Target, elongation factor P from Spirochaetota (possibly one domain of it): MNYEDIKKGMILKFENDLWYVAWCQHHKPGKGGAVMRTKLRNVLRGNMLERVFRGGDTLEQARVDNKTAQLLYRDGLDFVFMDQDTFEQYTVSEDIVGDAVKYLKDQMLAELKIYQDEVIAVEPPMFVELEVVETDPGLRGDTVSGGSKPATLETGAVVQVPLFVNVGEKIRVDTRDDRYIERVK

Starting design, a 66-residue minibinder: SPVTEEERMELQRLLQEYQEALEQLAAAAGSPGSPAYRYYAREVERLKQEIRRLFRRIRRRRRRAQ

In silico complex, binder last:
């Protein structure tokens, strides 16, 4: 595959290891040709690597199975998922769930990426609707100005929200870029 | 199907009770030494065990049916 084809969520075979693309950005500097900047998580070891890929680089994408699964419960550092089609259970460590943990709530659907019968990554739903549990009170004078403030959601994610959003409100978030979309209800 | 209708209904009931216990535990989190907090902490653990037992029963049934 070409470096331009790299997308967040892919598993790359690189230097005899499997690497999850946690983040990527196509970057075209004024000189020197376009590149793909990546942050890669080693699937087995969990360490992060920043890597820049260029034209002429030869890349291989690992083939993985995707399963839609429901989060049943947490057990210590483990997340217990149930495949929605087969009802098979997958116990997945917090390390493998990774950053998705900040958007996951019991009974929520998630996508499991499976390589050789092992869950190697978990992705939250693209959009979630979650309650704000902590944020600064709405200040007078800034209610419609376009400022923003951090808000902590019931699942632990921190996202920037408009100043009019208050504790106890449910909001819709795009989990791909941690972006506030709207209030719900 | 991989589960019977009875098993599916029991799982849904257990997941609902588990969700309610988590909500009560969260509501009591301001007083973690309180009787309410301790009660719902134990309920959460009990319900996880009930769910595990249900899946063990399902797996045993499926093995016998083969």
């Amino acid at each position: 595959m070409n470096y331009e084809d790299i997308k967040k969520g892919m598993i790359l075979k690189f230097e005899n290891d499997l690497w999850y693309v946690a983040w990527c950005q196509h970057h075209k500097p004024g000189k020197g040709g376009a590149v793909m900047r990546t942050k890669l998580r080693n699937v087995l070891r969990g360490n992060m690597l920043e890597r820049v890929f260029r034209g002429g680089d030869t890349l291989e994408q690992a083939r993985v199975d995707n399963k839609t699964a429901q989060l049943l419960y947490r057990d210590g550092l483990d997340f217990v998922f149930m495949d929605q089609d087969t009802f098979e259970q997958y116990t997945v460590s917090e390390d493998i769930v990774g950053d998705a943990v900040k958007y996951l709530k019991d009974q929520m659907l998630a996508e499991l990426k499976i390589y050789q019968d092992e869950v190697i990554a978990v992705e939250p739903p693209m959009f979630v609707e979650l309650e704000v549990v902590e944020t600064d009170p709405g200040l007078r004078g800034d209610t419609v100005s376009g400022g923003s403030k951090p808000a902590t959601l019931e699942t632990g994610a921190v996202v920037q929200v408009p100043l009019f959003v208050n504790v106890g409100e449910k909001i819709r978030v795009d989990t791909r870029d941690d972006r506030y979309i709207e209030r719900v209800k | 199907s991989p589960v019977t209708e009875e098993e599916r209904m029991e799982l849904q009931r257990l997941l609902q009770e588990y969700q309610e216990a988590l909500e009560q535990l969260a509501a009591a989190a301001g007083s973690p030494g309180s009787p309410a907090y301790r009660y719902y902490a134990r309920e959460v653990e009990r319900l996880k065990q009930e769910i595990r037992r249900l899946f063990r029963r399902i797996r045993r049934r499926r093995r016998r049916a083969q």

The binder's two helices face a site made of target strand residues Q70, L72, Y73, R74, D75, M82, F87, E88, Q89 and Q107, and loop residues Q84, D85, T86 and D106. Below, residues numbered 70 or higher are the target's, and the rest are the binder's. All structures and binding outcomes here are computed, not measured.

## Trial 1: I51E

Q: I51, on helix 2, rests against target Y73. What would you expect from I51E?

A: Expect much weaker binding. The variant finds no reliable docking position, probably because a carboxylate is a poor partner for an aromatic ring.

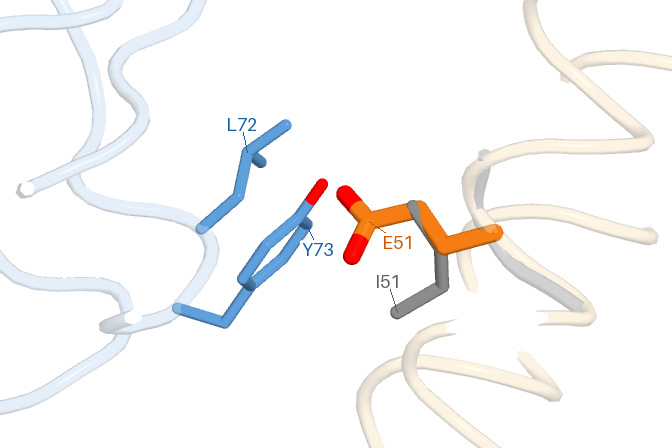
I51E near target L72 and Y73, laid onto the earlier design's pose, with the old side chain gray, the new one orange and target residues blue. These views use one predicted model apiece and draw its polar contacts as dashes; a bond that most other predictions lack is treated as absent in the text.

## Trial 2: R59K

Q: R59, on helix 2, only grazes target Q89. Is binding preserved with R59K?

A: Yes, it is predicted to be essentially preserved. Lysine makes no lasting contact, suggesting that the arginine contributes little.

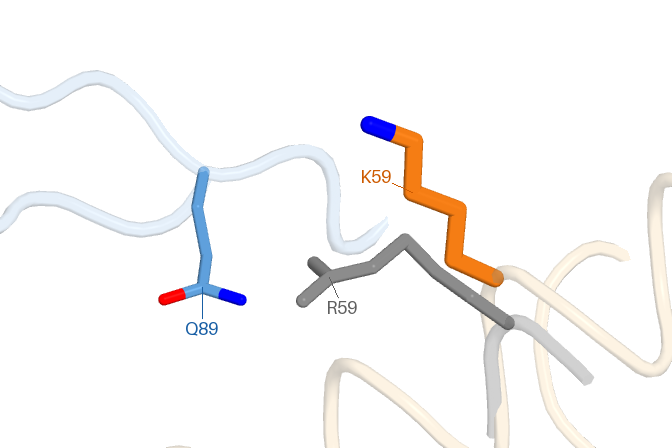
R59K near target Q89.

## Trial 3: R59H

Q: Is R59H, at that same marginal contact with Q89, an upgrade?

A: More of a predicted sidegrade. Histidine also stays clear of the target, so neither length nor charge seems important here.

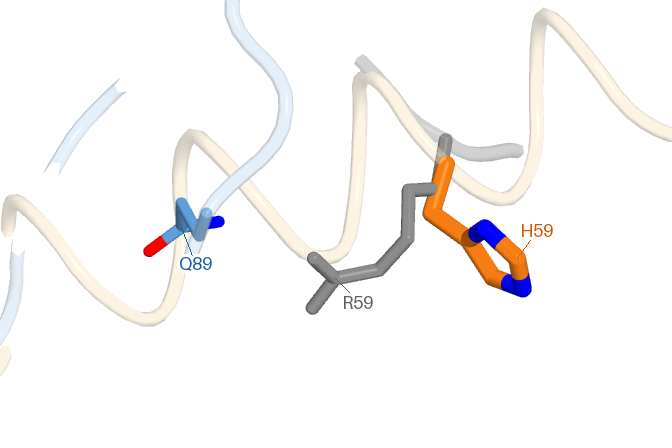
R59H near target Q89.

## Trial 4: L15P and F55M

Q: L15, on helix 1, touches target L72 and makes a backbone hydrogen bond with Q107. F55, on helix 2, covers L72, M82 and Q89. With L15P and F55M, is binding stronger or weaker?

A: Weaker, by prediction, with no dependable pose. Proline may distort helix 1, but its effect cannot be separated from that of F55M.

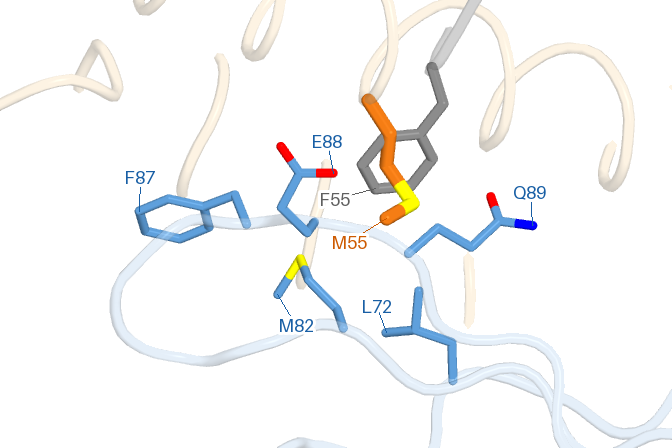
F55M near target L72, M82, F87, E88 and Q89.

## Trial 5: K48N

Q: K48, on helix 2, lies against target Y73 and hydrogen-bonds to the R74 backbone. What would you expect from K48N?

A: Expect much weaker binding, with uncertain docking. Asparagine is probably too short to both cover the ring and reach the backbone.

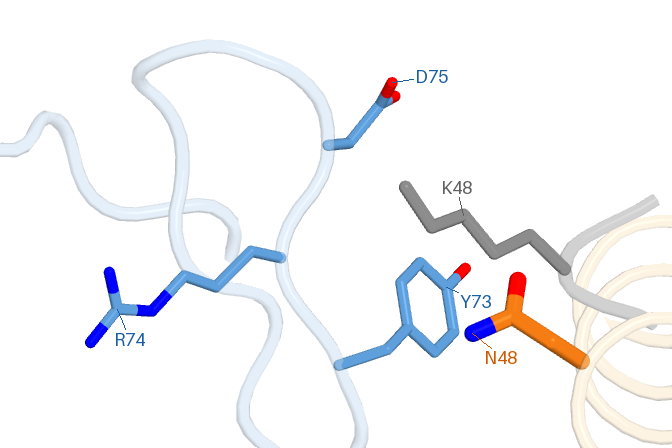
K48N near target Y73, R74 and D75.

## Trial 6: V3F and L22I

Q: V3, in the opening loop, touches target F87, and L22, on helix 1, touches D106. Is binding preserved with V3F and L22I?

A: No, predicted binding is reduced. F3 reaches M82 as well as F87, while I22 loses hold of D106. That loss or the added bulk could be responsible.

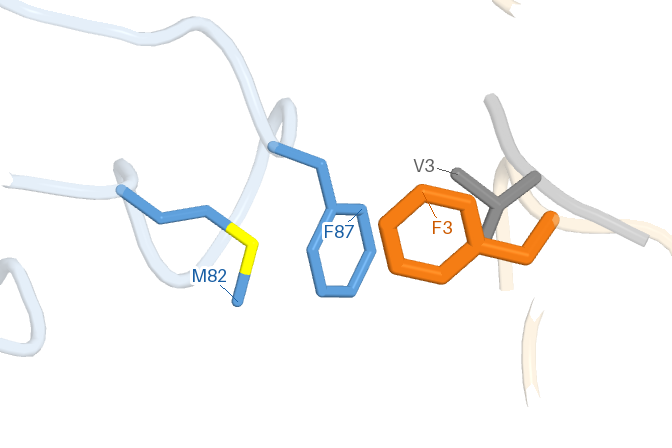
V3F near target M82 and F87.

## Trial 7: I51R and R62Q

Q: I51 sits against target Y73, and R62, on helix 2, forms a salt bridge with E88. Is I51R with R62Q an upgrade?

A: No, a large predicted downgrade, without a credible pose. Position 51 may again resent a charge, but glutamine also cannot keep the salt bridge.

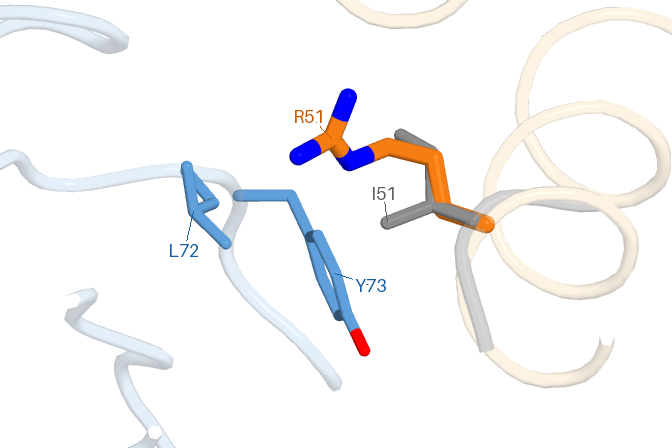
I51R near target L72 and Y73, laid onto the earlier design's pose.

## Trial 8: L15K and K48N

Q: L15 contacts target L72 and Q107, while K48 contacts Y73 and R74. Do L15K and K48N make binding stronger or weaker?

A: Much weaker in the prediction, and the docking is unresolved. K48N alone does similar damage, so this says little about lysine at 15.

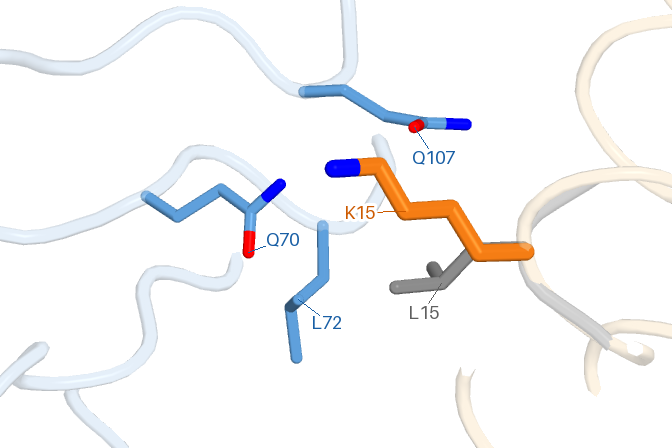
L15K near target Q70, L72 and Q107, laid onto the earlier design's pose.

## Trial 9: L22Q

Q: L22 leans on target D106. What would you expect from L22Q?

A: Expect roughly unchanged binding. Glutamine hydrogen-bonds to D106, apparently an even trade for leucine's packing. The starting design remains the running best.

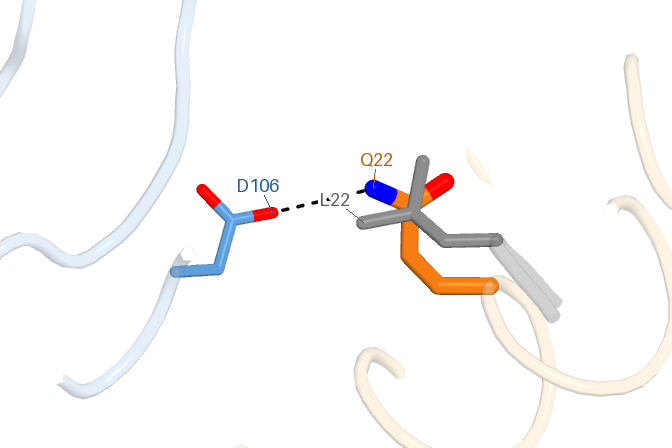
L22Q near target D106.

## Trial 10: Q19S

Q: Q19, on helix 1, brushes target D106 and Q107. Is binding preserved with Q19S?

A: Preserved and improved, as modelled. Serine hydrogen-bonds to D106, its short side chain probably placing a hydroxyl well for the carboxylate. Q19S enters the running best.

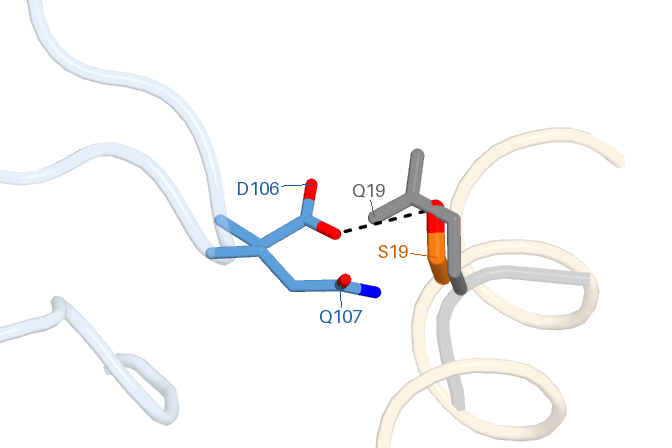
Q19S near target D106 and Q107.

## Trial 11: L15M and F55L

Q: L15 now lies against target L72 and Q107, and F55 against L72, M82 and Q89. Is L15M with F55L an upgrade?

A: No, a large predicted downgrade, with no trustworthy pose. Both mutations stay hydrophobic, but reshaping two neighbours of L72 at once may spoil the fit in this design.

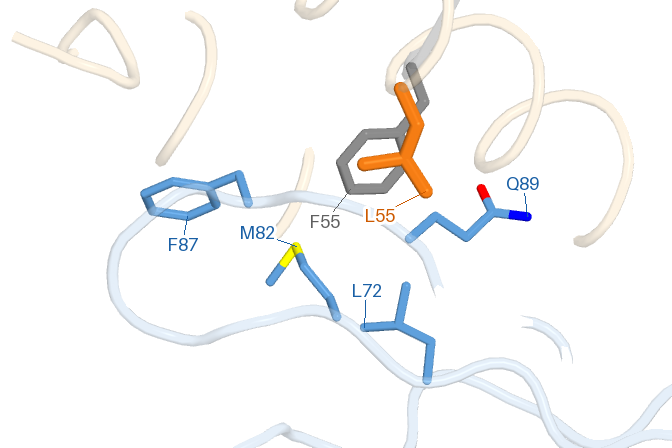
F55L near target L72, M82, F87 and Q89.

## Trial 12: S19K and I51M

Q: S19 hydrogen-bonds to target D106, and I51 touches Y73. With S19K and I51M, is binding stronger or weaker?

A: Weaker, by prediction. M51 keeps the Y73 contact, but K19 gives up the hydrogen bond and only skims Q107. Elsewhere, L15 gains M82, Y18 loses its packing against D106, and K48 loses a salt bridge to D75, while E45 moves away from that aspartate's like charge. The missing serine bond is a plausible cause, though not an isolated one.

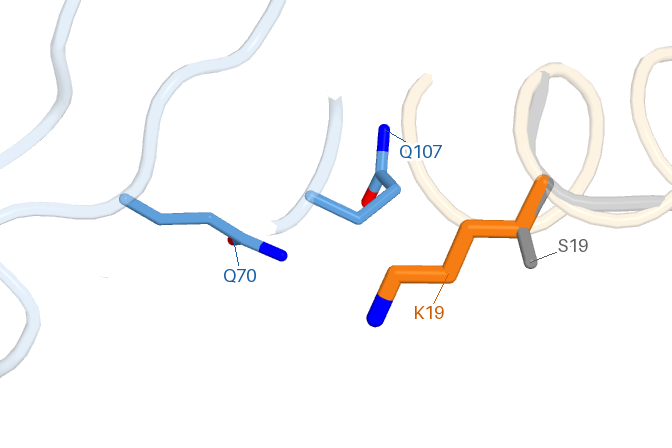
S19K near target Q70 and Q107, with the old binder laid onto the new pose.

## Trial 13: I51M, F55L and I58V

Q: On helix 2, I51 touches target Y73, F55 covers L72, M82 and Q89, and I58 has no consistent partner. What would you expect from I51M, F55L and I58V together?

A: Expect stronger binding. M51 stays on Y73, L55 trades L72 for F87, and V58 also meets F87. V3 and R62 gain contact with T86, and R8 hydrogen-bonds to the Q84 backbone. The P2–T86 and Y18–D106 packing and the K48–D75 salt bridge are lost.

Smaller side chains at 55 and 58 may let the helix settle around F87, though no single mutation can be credited. All three join the running best.

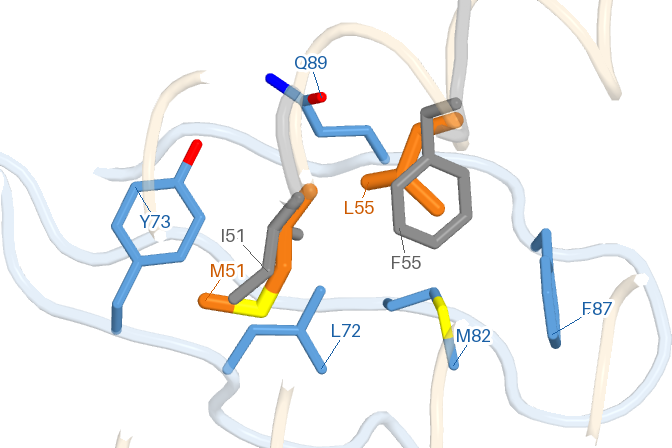
F55L and I51M near target L72, Y73, M82, F87 and Q89.

## Trial 14: Y18W and K48L

Q: Y18, on helix 1, and K48 both touch target Y73, and K48 also bonds to the R74 backbone. Is binding preserved with Y18W and K48L?

A: No, predicted binding falls sharply and no convincing pose emerges. Leucine cannot make lysine's hydrogen bond, and tryptophan may crowd Y73. Either could be the cause.

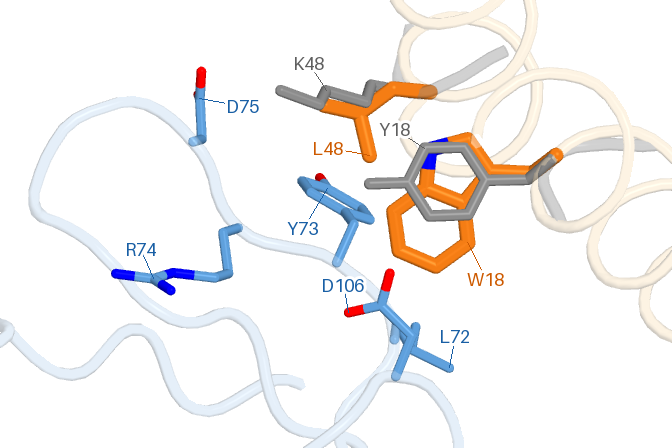
Y18W and K48L near target L72, Y73, R74, D75 and D106, laid onto the earlier design's pose.

## Trial 15: E7D and L15M

Q: E7, on helix 1, is just within reach of target F87, while L15 contacts L72 and Q107. Is E7D with L15M an upgrade?

A: Yes, a predicted upgrade. D7 remains peripheral, and R62 loses its packing against T86. M15 keeps leucine's contacts, including the backbone hydrogen bond, and adds Q70. Methionine's reach may explain the gain, but E7D could contribute. Both enter the running best.

L15M and F55L, so poor together in trial 11, now coexist, which suggests that their fit depends on the surrounding residues.

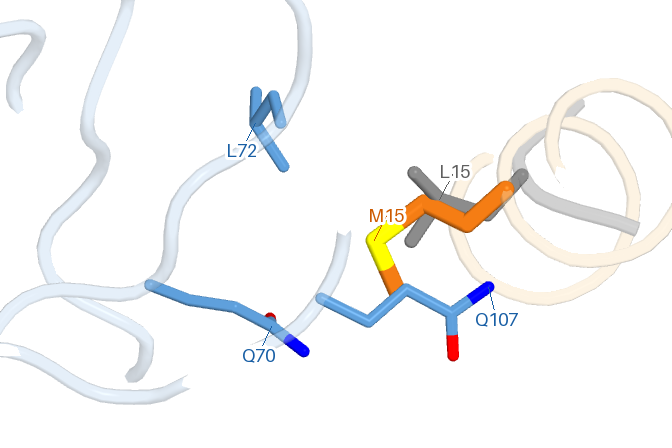
L15M near target Q70, L72 and Q107.

## Trial 16: Y18L

Q: In the running best, Y18 lies against target Y73 and D106. Does Y18L make binding stronger or weaker?

A: Weaker, as computed. Leucine only grazes L72 and Y73 and loses D106, probably lacking the ring's breadth and reach. Y18 stays.

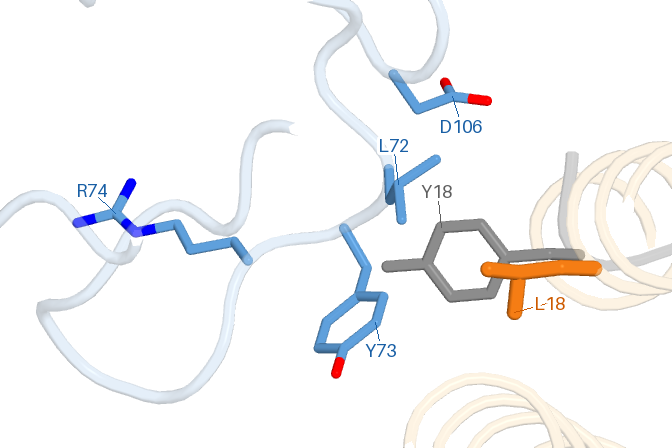
Y18L near target L72, Y73, R74 and D106.

## What this target wants

The best design comes from trial 15 and carries E7D, L15M, Q19S, I51M, F55L and I58V. It has a confidently modelled interface and is predicted to bind far better than the start.

Final design: SPVTEEDRMELQRLMQEYSEALEQLAAAAGSPGSPAYRYYAREVERLKQEMRRLLRRVRRRRRRAQ

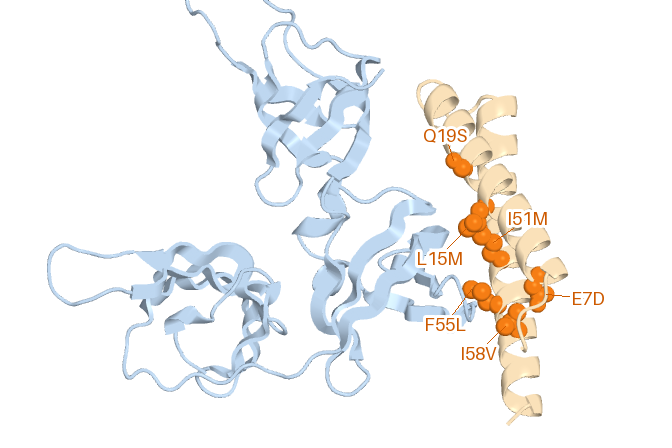
The final complex, with the target pale blue, the binder pale orange and side chains that differ from the start as orange spheres.

The predictions favor surrounding target Y73 with tyrosine at binder position 18, lysine at 48 and an uncharged, hydrophobic isoleucine or methionine at 51. They also favor nonpolar cover over L72, M82 and F87, supplied by V3, L11, M15, L55 and V58, with shapes that suit one another.

Around that core, they favor serine at 19 to hydrogen-bond with D106. The final model also has three arginine anchors, none tested alone: R8 to the Q84 and D85 backbone, R52 to Y73 and D75, and R62 to E88 and the T86 backbone. Position 59 accepts lysine or histidine, and 22 accepts glutamine.

The predictions argue against a charge at 51, a shorter side chain at 48, leucine at 18 and, less certainly, proline at 15. Even conservative hydrophobic swaps are best judged in combination.